Mutating a nanobody against an archaeal RNA polymerase

The target was a DNA-directed RNA polymerase from Candidatus Altarchaeota, possibly just one domain of it.

Target sequence: MTIKFVEKKKGSIEVEFDDKVLPNLMRTDLIKHDVDSYCYDPHPLLPGYRLHVDAKDTMKEIKDSVNRVEKDWKDFGKAVTKTAATKTAATKTAATKKKPASKK

Starting nanobody, numbered sequentially along the chain: QVQLQESGGGLVQPGGSLRLSCAASGSISRLTAVGWYRQPPGKQREWVATIFRKGHLAYADSVKGRFAISRDNAKNTVYLQMNDLKPEDTAVYYCNANHKLRDSWGQGTQVTVSS

Computed backbone of the complex, before any changes:
Amino acid sequence: MTIKFVEKKKGSIEVEFDDKVLPNLMRTDLIKHDVDSYCYDPHPLLPGYRLHVDAKDTMKEIKDSVNRVEKDWKDFGKAVTKTAATKTAATKTAATKKKPASKK
Amino acid sequence: QVQLQESGGGLVQPGGSLRLSCAASGSISRLTAVGWYRQPPGKQREWVATIFRKGHLAYADSVKGRFAISRDNAKNTVYLQMNDLKPEDTAVYYCNANHKLRDSWGQGTQVTVSS
Repeated sequence: MTIKFVEKKKGSIEVEFDDKVLPNLMRTDLIKHDVDSYCYDPHPLLPGYRLHVDAKDTMKEIKDSVNRVEKDWKDFGKAVTKTAATKTAATKTAATKKKPASKK
Repeated sequence: QVQLQESGGGLVQPGGSLRLSCAASGSISRLTAVGWYRQPPGKQREWVATIFRKGHLAYADSVKGRFAISRDNAKNTVYLQMNDLKPEDTAVYYCNANHKLRDSWGQGTQVTVSS
């Protein structure tokens, strides 16, 4: 993944990605936190998708967004691990209970 | 919720000029982005030009130096001045207004360059 900072002005920044997933994820997070952002594709046949951000401190807002997305991803990973462990424990418990019925 | 209406399309010879207008039903000065997309015959819609809330302008490389976007906040209108038109510019041109995660689209206006 290639990331380039293509424009940086007071109150405005543009970042170019060779991928559409991450910039759209970041746009969604930024918007939810009241930071103006927009994505556009200046070359539809070439890589180079752009994220535009307007903020008083654009780098701070981008860093905060990265941190929030990282936390959400980690929380999801913990939930997946917890669910997998619960399912394994339930299967093990059910198998143990079957054995006592066979005595005479 | 902003309603958009494009006008100014038509038939023009190569090298000619047209000015498209996009009238909005409400204020455009506080929207995240307002601009133009186009759909050439048989192709996907593609981005053309945008004016951002703070006045920054952006253009697709294929139109840089030939097209100019502007807005008149008092009239709630966005313009696209198209100069040195080429057959490749033939398309339906759409006005787009974006605020946060909401897009509003106009109905489109046809631009035909000597087809």

All structures and outcomes here were computed, and none was measured in an experiment.

The first variant put isoleucine in place of the nanobody's Ala33, in CDR1, and tyrosine in place of Phe52, in CDR2. Predicted binding fell far below that of the reference, meaning the best design so far, here the starting one. Both original residues had touched the target's Tyr38, and Phe52 also met the target's Tyr40 and His52. Larger side chains may have crowded this aromatic patch, though neither mutation could be blamed alone.

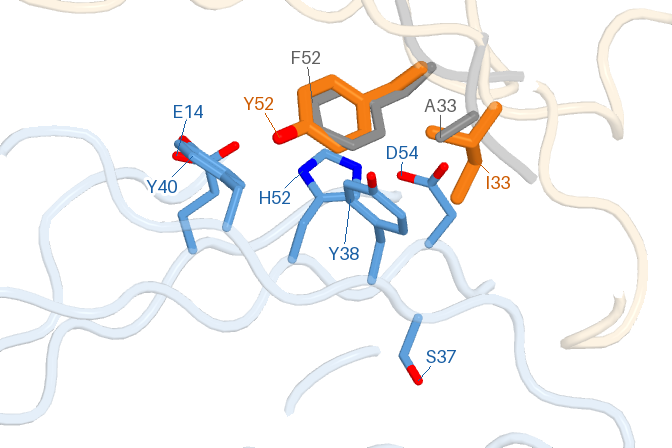
Isoleucine for Ala33 and tyrosine for Phe52 near target Tyr38, Tyr40 and His52, with old side chains gray, new ones orange and target residues blue. Only one of the repeated predictions is pictured each time, with dashes for its possible hydrogen bonds; the text follows the consensus of the predictions, so the two can differ.

Against the reference, phenylalanine in place of Arg53 likely lost on binding, and by a wide predicted margin. This CDR2 arginine had formed a salt bridge with the target's Asp36. The variant could not be placed reliably on the target, plausibly because an uncharged ring cannot replace that pairing.

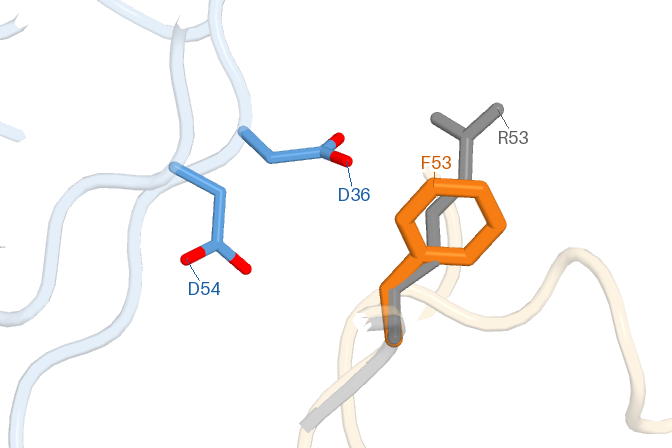
Phenylalanine for Arg53, with target Asp36 and Asp54.

By the model's reckoning, the variant with serine in place of Lys54 bound about as well as the reference, and it was not kept. The CDR2 lysine had rested against the target's Asp54. Serine held that contact and added a hydrogen bond, but the nanobody's Lys100 lost its salt bridge to target Asp34, perhaps cancelling the gain.

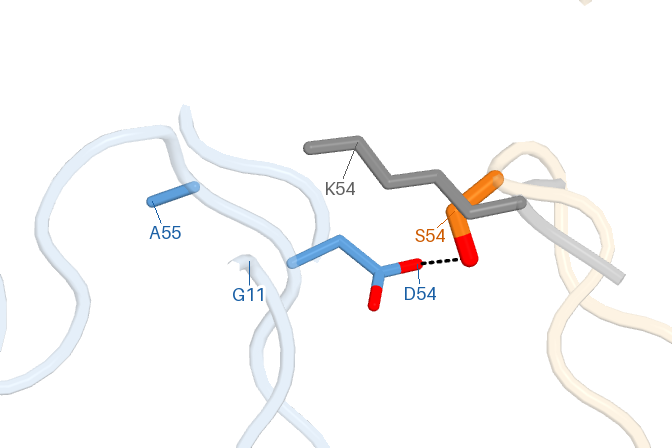
Serine for Lys54, with target Gly11, Asp54 and Ala55.

Following a mutation to phenylalanine in place of Lys100, in CDR3, the modelled complex was far less stable. Lysine had lain against the target's Ile31, paired with its Asp34 and made a backbone hydrogen bond to its Arg27. Phenylalanine offers a greasy surface without a charge, which may explain why no dependable binding geometry emerged.

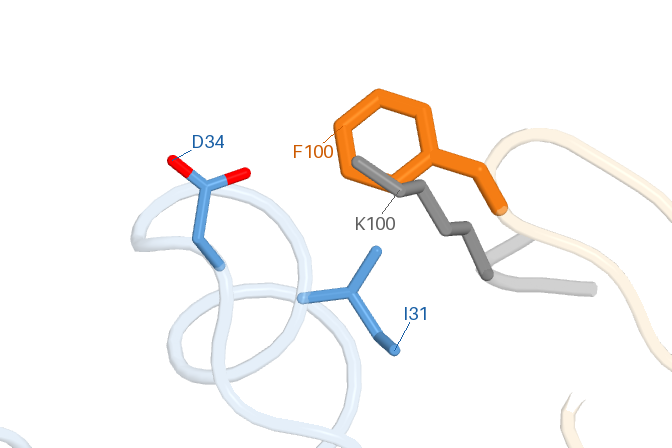
Phenylalanine for Lys100, with target Ile31 and Asp34.

With valine in place of Leu101, the target was predicted to be engaged far worse than by the reference. This CDR3 leucine had leaned on Thr28 and Ile31 in a target helix. Valine is also hydrophobic, but it is shorter and branches closer to the backbone, so it may have fallen short of the helix.

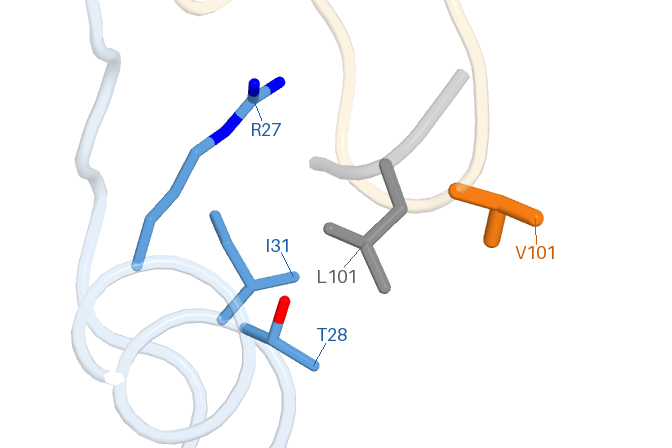
Valine for Leu101, with target Arg27, Thr28 and Ile31.

For histidine in place of Lys100, the computed verdict was weaker binding, with the new contacts uncertain. Histidine is shorter than lysine and mostly neutral, so it was probably a poor partner for the target's Asp34, although the setback was smaller than with phenylalanine.

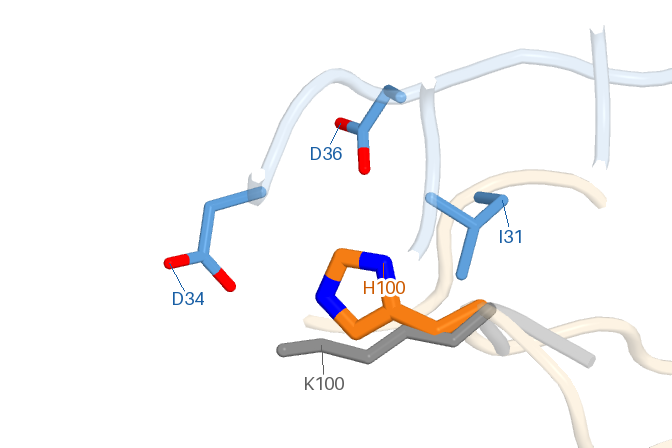
Histidine for Lys100, with target Ile31, Asp34 and Asp36.

Isoleucine in place of Thr32, in CDR1, shifted predicted binding favorably, and this variant became the reference. Like threonine, isoleucine sat against the target's Asp36. Elsewhere, the nanobody's Phe52 lost contact with target Tyr40, and its Asn98 lost a hydrogen bond to target Arg27. The extra nonpolar bulk may have fitted more snugly, but the contacts did not explain the gain.

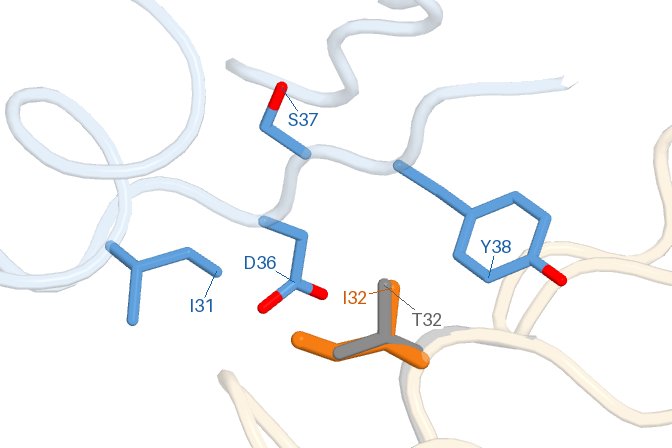
Isoleucine for Thr32, with target Asp36, Ser37 and Tyr38.

Against the new reference, arginine in place of Lys100 likely tied on predicted binding, so lysine stayed. Arginine preserved the contact with target Ile31 and the salt bridge to target Asp34, while a hydrogen bond to the backbone of Ile31 replaced the one to target Arg27. Beside the phenylalanine and histidine results, this suggested that the position needed a long, positively charged side chain.

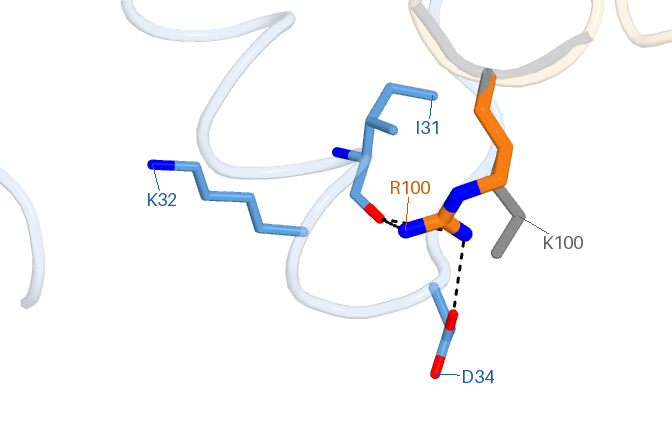
Arginine for Lys100, with target Ile31, Lys32 and Asp34.

The variant with leucine in place of Asn98 was, by the model's reckoning, a much weaker binder than the reference. This CDR3 asparagine had nestled against the target's Tyr38. Leucine is roughly similar in shape but lacks the amide, so polarity may have mattered even though the asparagine no longer made a hydrogen bond to the target.

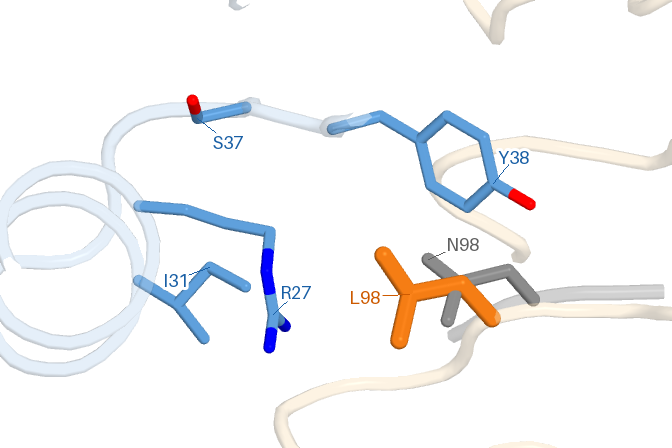
Leucine for Asn98, with target Arg27, Ile31 and Tyr38.

After isoleucine went in place of Asn98, the predicted complex was also far less stable. As with leucine, no trustworthy arrangement replaced the contact with target Tyr38. Two differently branched hydrophobic residues had fared alike, pointing toward the missing amide as the cause.

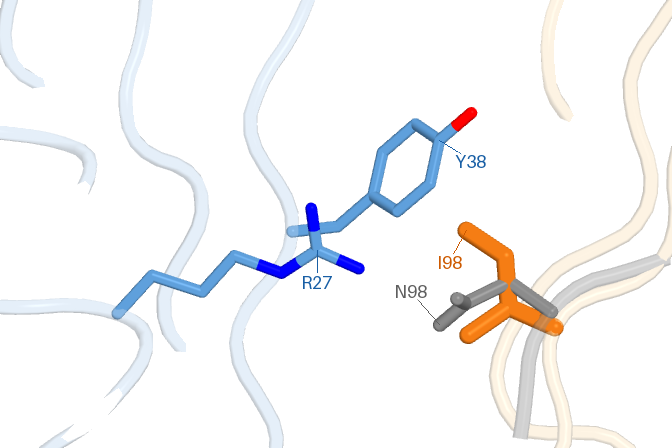
Isoleucine for Asn98, with target Arg27 and Tyr38.

With glycine in place of Ala58, in CDR2, modelled engagement of the target was far worse. Alanine had only grazed the target's Glu14 and Tyr40, so the contacts hardly accounted for such a drop. Glycine makes a backbone more flexible and may have loosened this stretch of the nanobody.

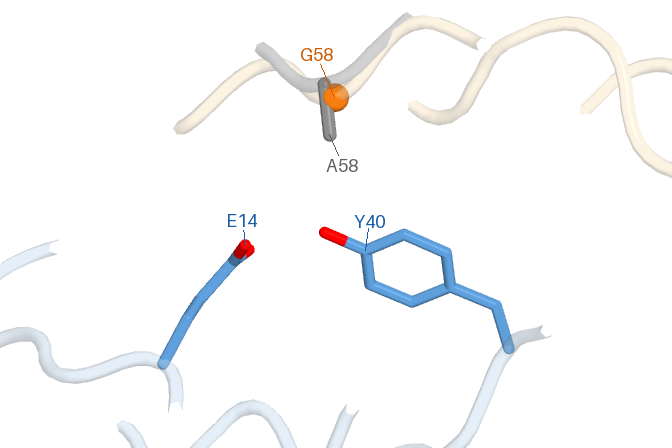
Glycine for Ala58, with target Glu14 and Tyr40.

For glycine in place of Ala58 together with tyrosine in place of Leu101, the prediction was weakened binding. The loss was milder than with glycine alone, hinting that tyrosine could cover the target's Thr28 and Ile31 as leucine had. The variant's position on the target was too uncertain to confirm this.

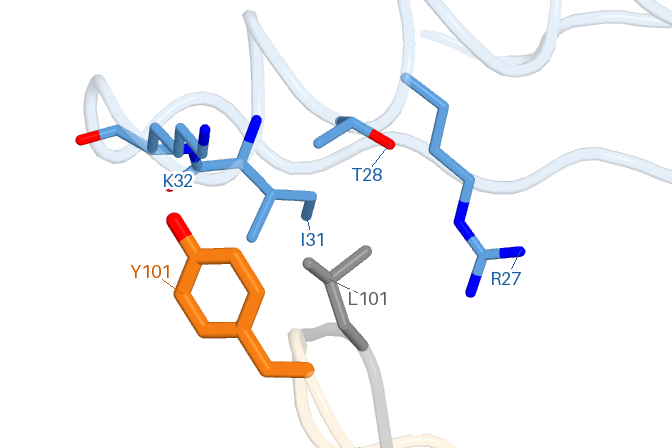
Tyrosine for Leu101, with target Arg27, Thr28 and Ile31.

Tyrosine in place of Thr50 and arginine in place of His56, both in CDR2, shifted predicted binding sharply for the worse. Thr50 had made no lasting contact, whereas His56 had lain against the target's Lys9 and His52. Arginine might have been repelled by that lysine, or tyrosine might have lacked room, and the variant could not separate these possibilities.

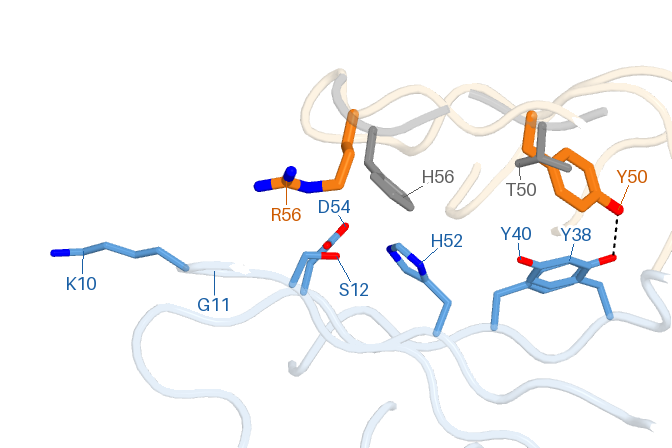
Tyrosine for Thr50 and arginine for His56, with target Tyr38, Tyr40, His52 and Asp54.

Against the reference, tryptophans in place of both Asn98 and Asp103 likely lost heavily on computed binding. In CDR3, Asn98 had contacted the target's Tyr38, while Asp103 only brushed it. The result fitted the earlier losses with hydrophobic residues at position 98, though either bulky ring could have contributed.

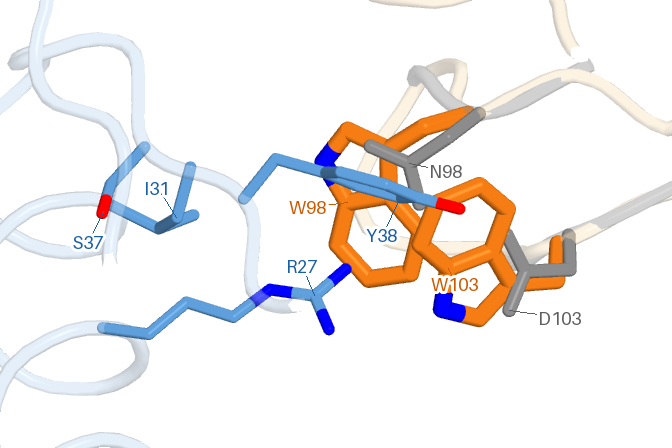
Tryptophans for Asn98 and Asp103, with target Arg27, Ile31 and Tyr38.

By the model's reckoning, glycine in place of Lys54 made a stronger binder, and it joined Ile32 in the reference. Lysine's packing against target Asp54 gave way to a hydrogen bond from the glycine backbone. Since serine had also bonded to that aspartate and only tied, the benefit may have come from a backbone shape or close approach that glycine allows more easily.

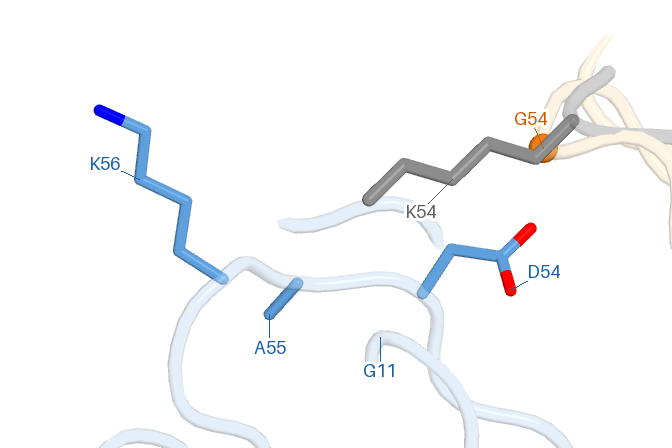
Glycine for Lys54, with target Gly11, Asp54 and Ala55.

Following two CDR3 mutations, histidine in place of Asn96 and methionine in place of Leu101, the modelled complex was more stable, and both were carried forward. Asn96 had been hydrogen bonded to the target's Tyr38, and histidine packed against that residue instead. Leu101 had by then touched the target's Arg27, Thr28 and Ile31, of which methionine kept only Ile31. The nanobody's Ile32 also gained contact with target Ser37. A ring beside the tyrosine or a flexible chain on the helix could have helped, but neither mutation was tested alone.

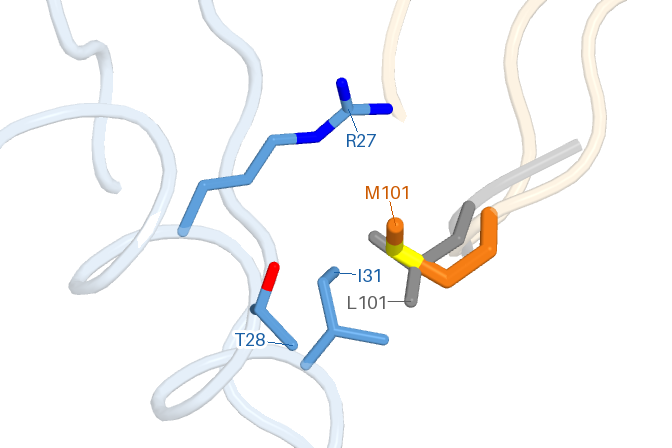
Methionine for Leu101, with target Arg27, Thr28 and Ile31.

With serine in place of Ala33 and phenylalanine in place of Lys100, the target was predicted to be engaged far worse than by the reference. Phenylalanine again removed the charge that paired with target Asp34, which may have been enough to explain the loss. The effect of adding a hydroxyl where alanine had met target Tyr38 remained unknown.

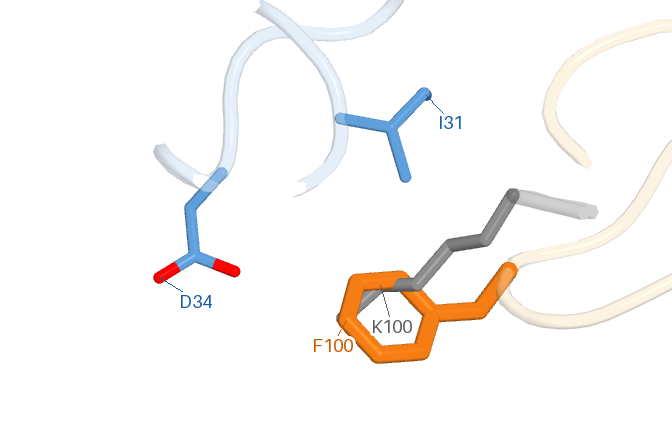
Phenylalanine for Lys100, beside target Ile31 and Asp34.

For phenylalanine in place of the nanobody's Leu31, predicted binding was essentially unchanged, and the reference stood. Neither side chain at this CDR1 position made sustained contact with the target, which probably explained the tie.

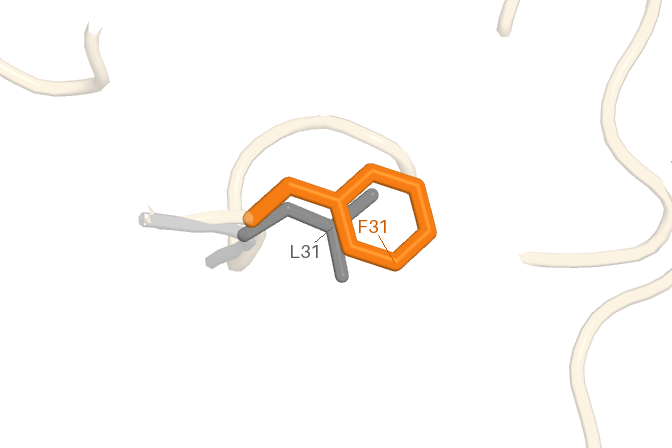
Phenylalanine for Leu31, with no target residue near enough to show.

The best design overall carried isoleucine in place of Thr32, glycine in place of Lys54, histidine in place of Asn96 and methionine in place of Leu101. It was predicted to bind far better than the starting nanobody, with moderate confidence in its modelled interface.

Final sequence: QVQLQESGGGLVQPGGSLRLSCAASGSISRLIAVGWYRQPPGKQREWVATIFRGGHLAYADSVKGRFAISRDNAKNTVYLQMNDLKPEDTAVYYCHANHKMRDSWGQGTQVTVSS

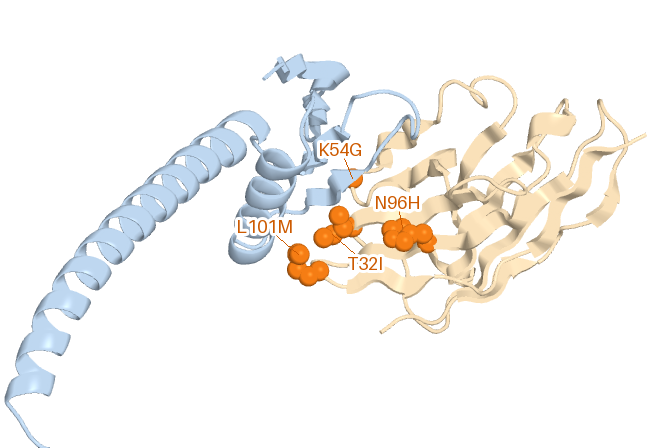
The final complex, with the target pale blue, the nanobody pale orange and side chains that differ from the start as orange spheres.

The predictions favored a binder that covered the target's aromatic strand residues, Tyr38, Tyr40 and His52. The nanobody's Ala33, Tyr37, Phe52, His96 and Asn98 gathered around Tyr38, with Trp47 and Phe52 on Tyr40, and Phe52 and His56 on His52. Framework residues Gln44, Glu46, Trp47 and Asp61 met the target loop from Pro42 to Pro44, though none was varied.

Around that core, the predictions favored positive charges facing the target's Asp36 and Asp34: arginine at nanobody position 53, and lysine or arginine at 100. They also favored isoleucine at 32, glycine at 54, polar asparagine at 98, and a hydrophobic side chain at 101 long enough to reach target Ile31, with methionine there paired with histidine at 96. The changes to avoid were removing the charge at 53 or 100, putting a hydrophobic residue at 98, shortening 101 to valine and placing glycine at 58. Added bulk at 33 and 52, or at 50 and 56, was also disfavored, though only tested in pairs.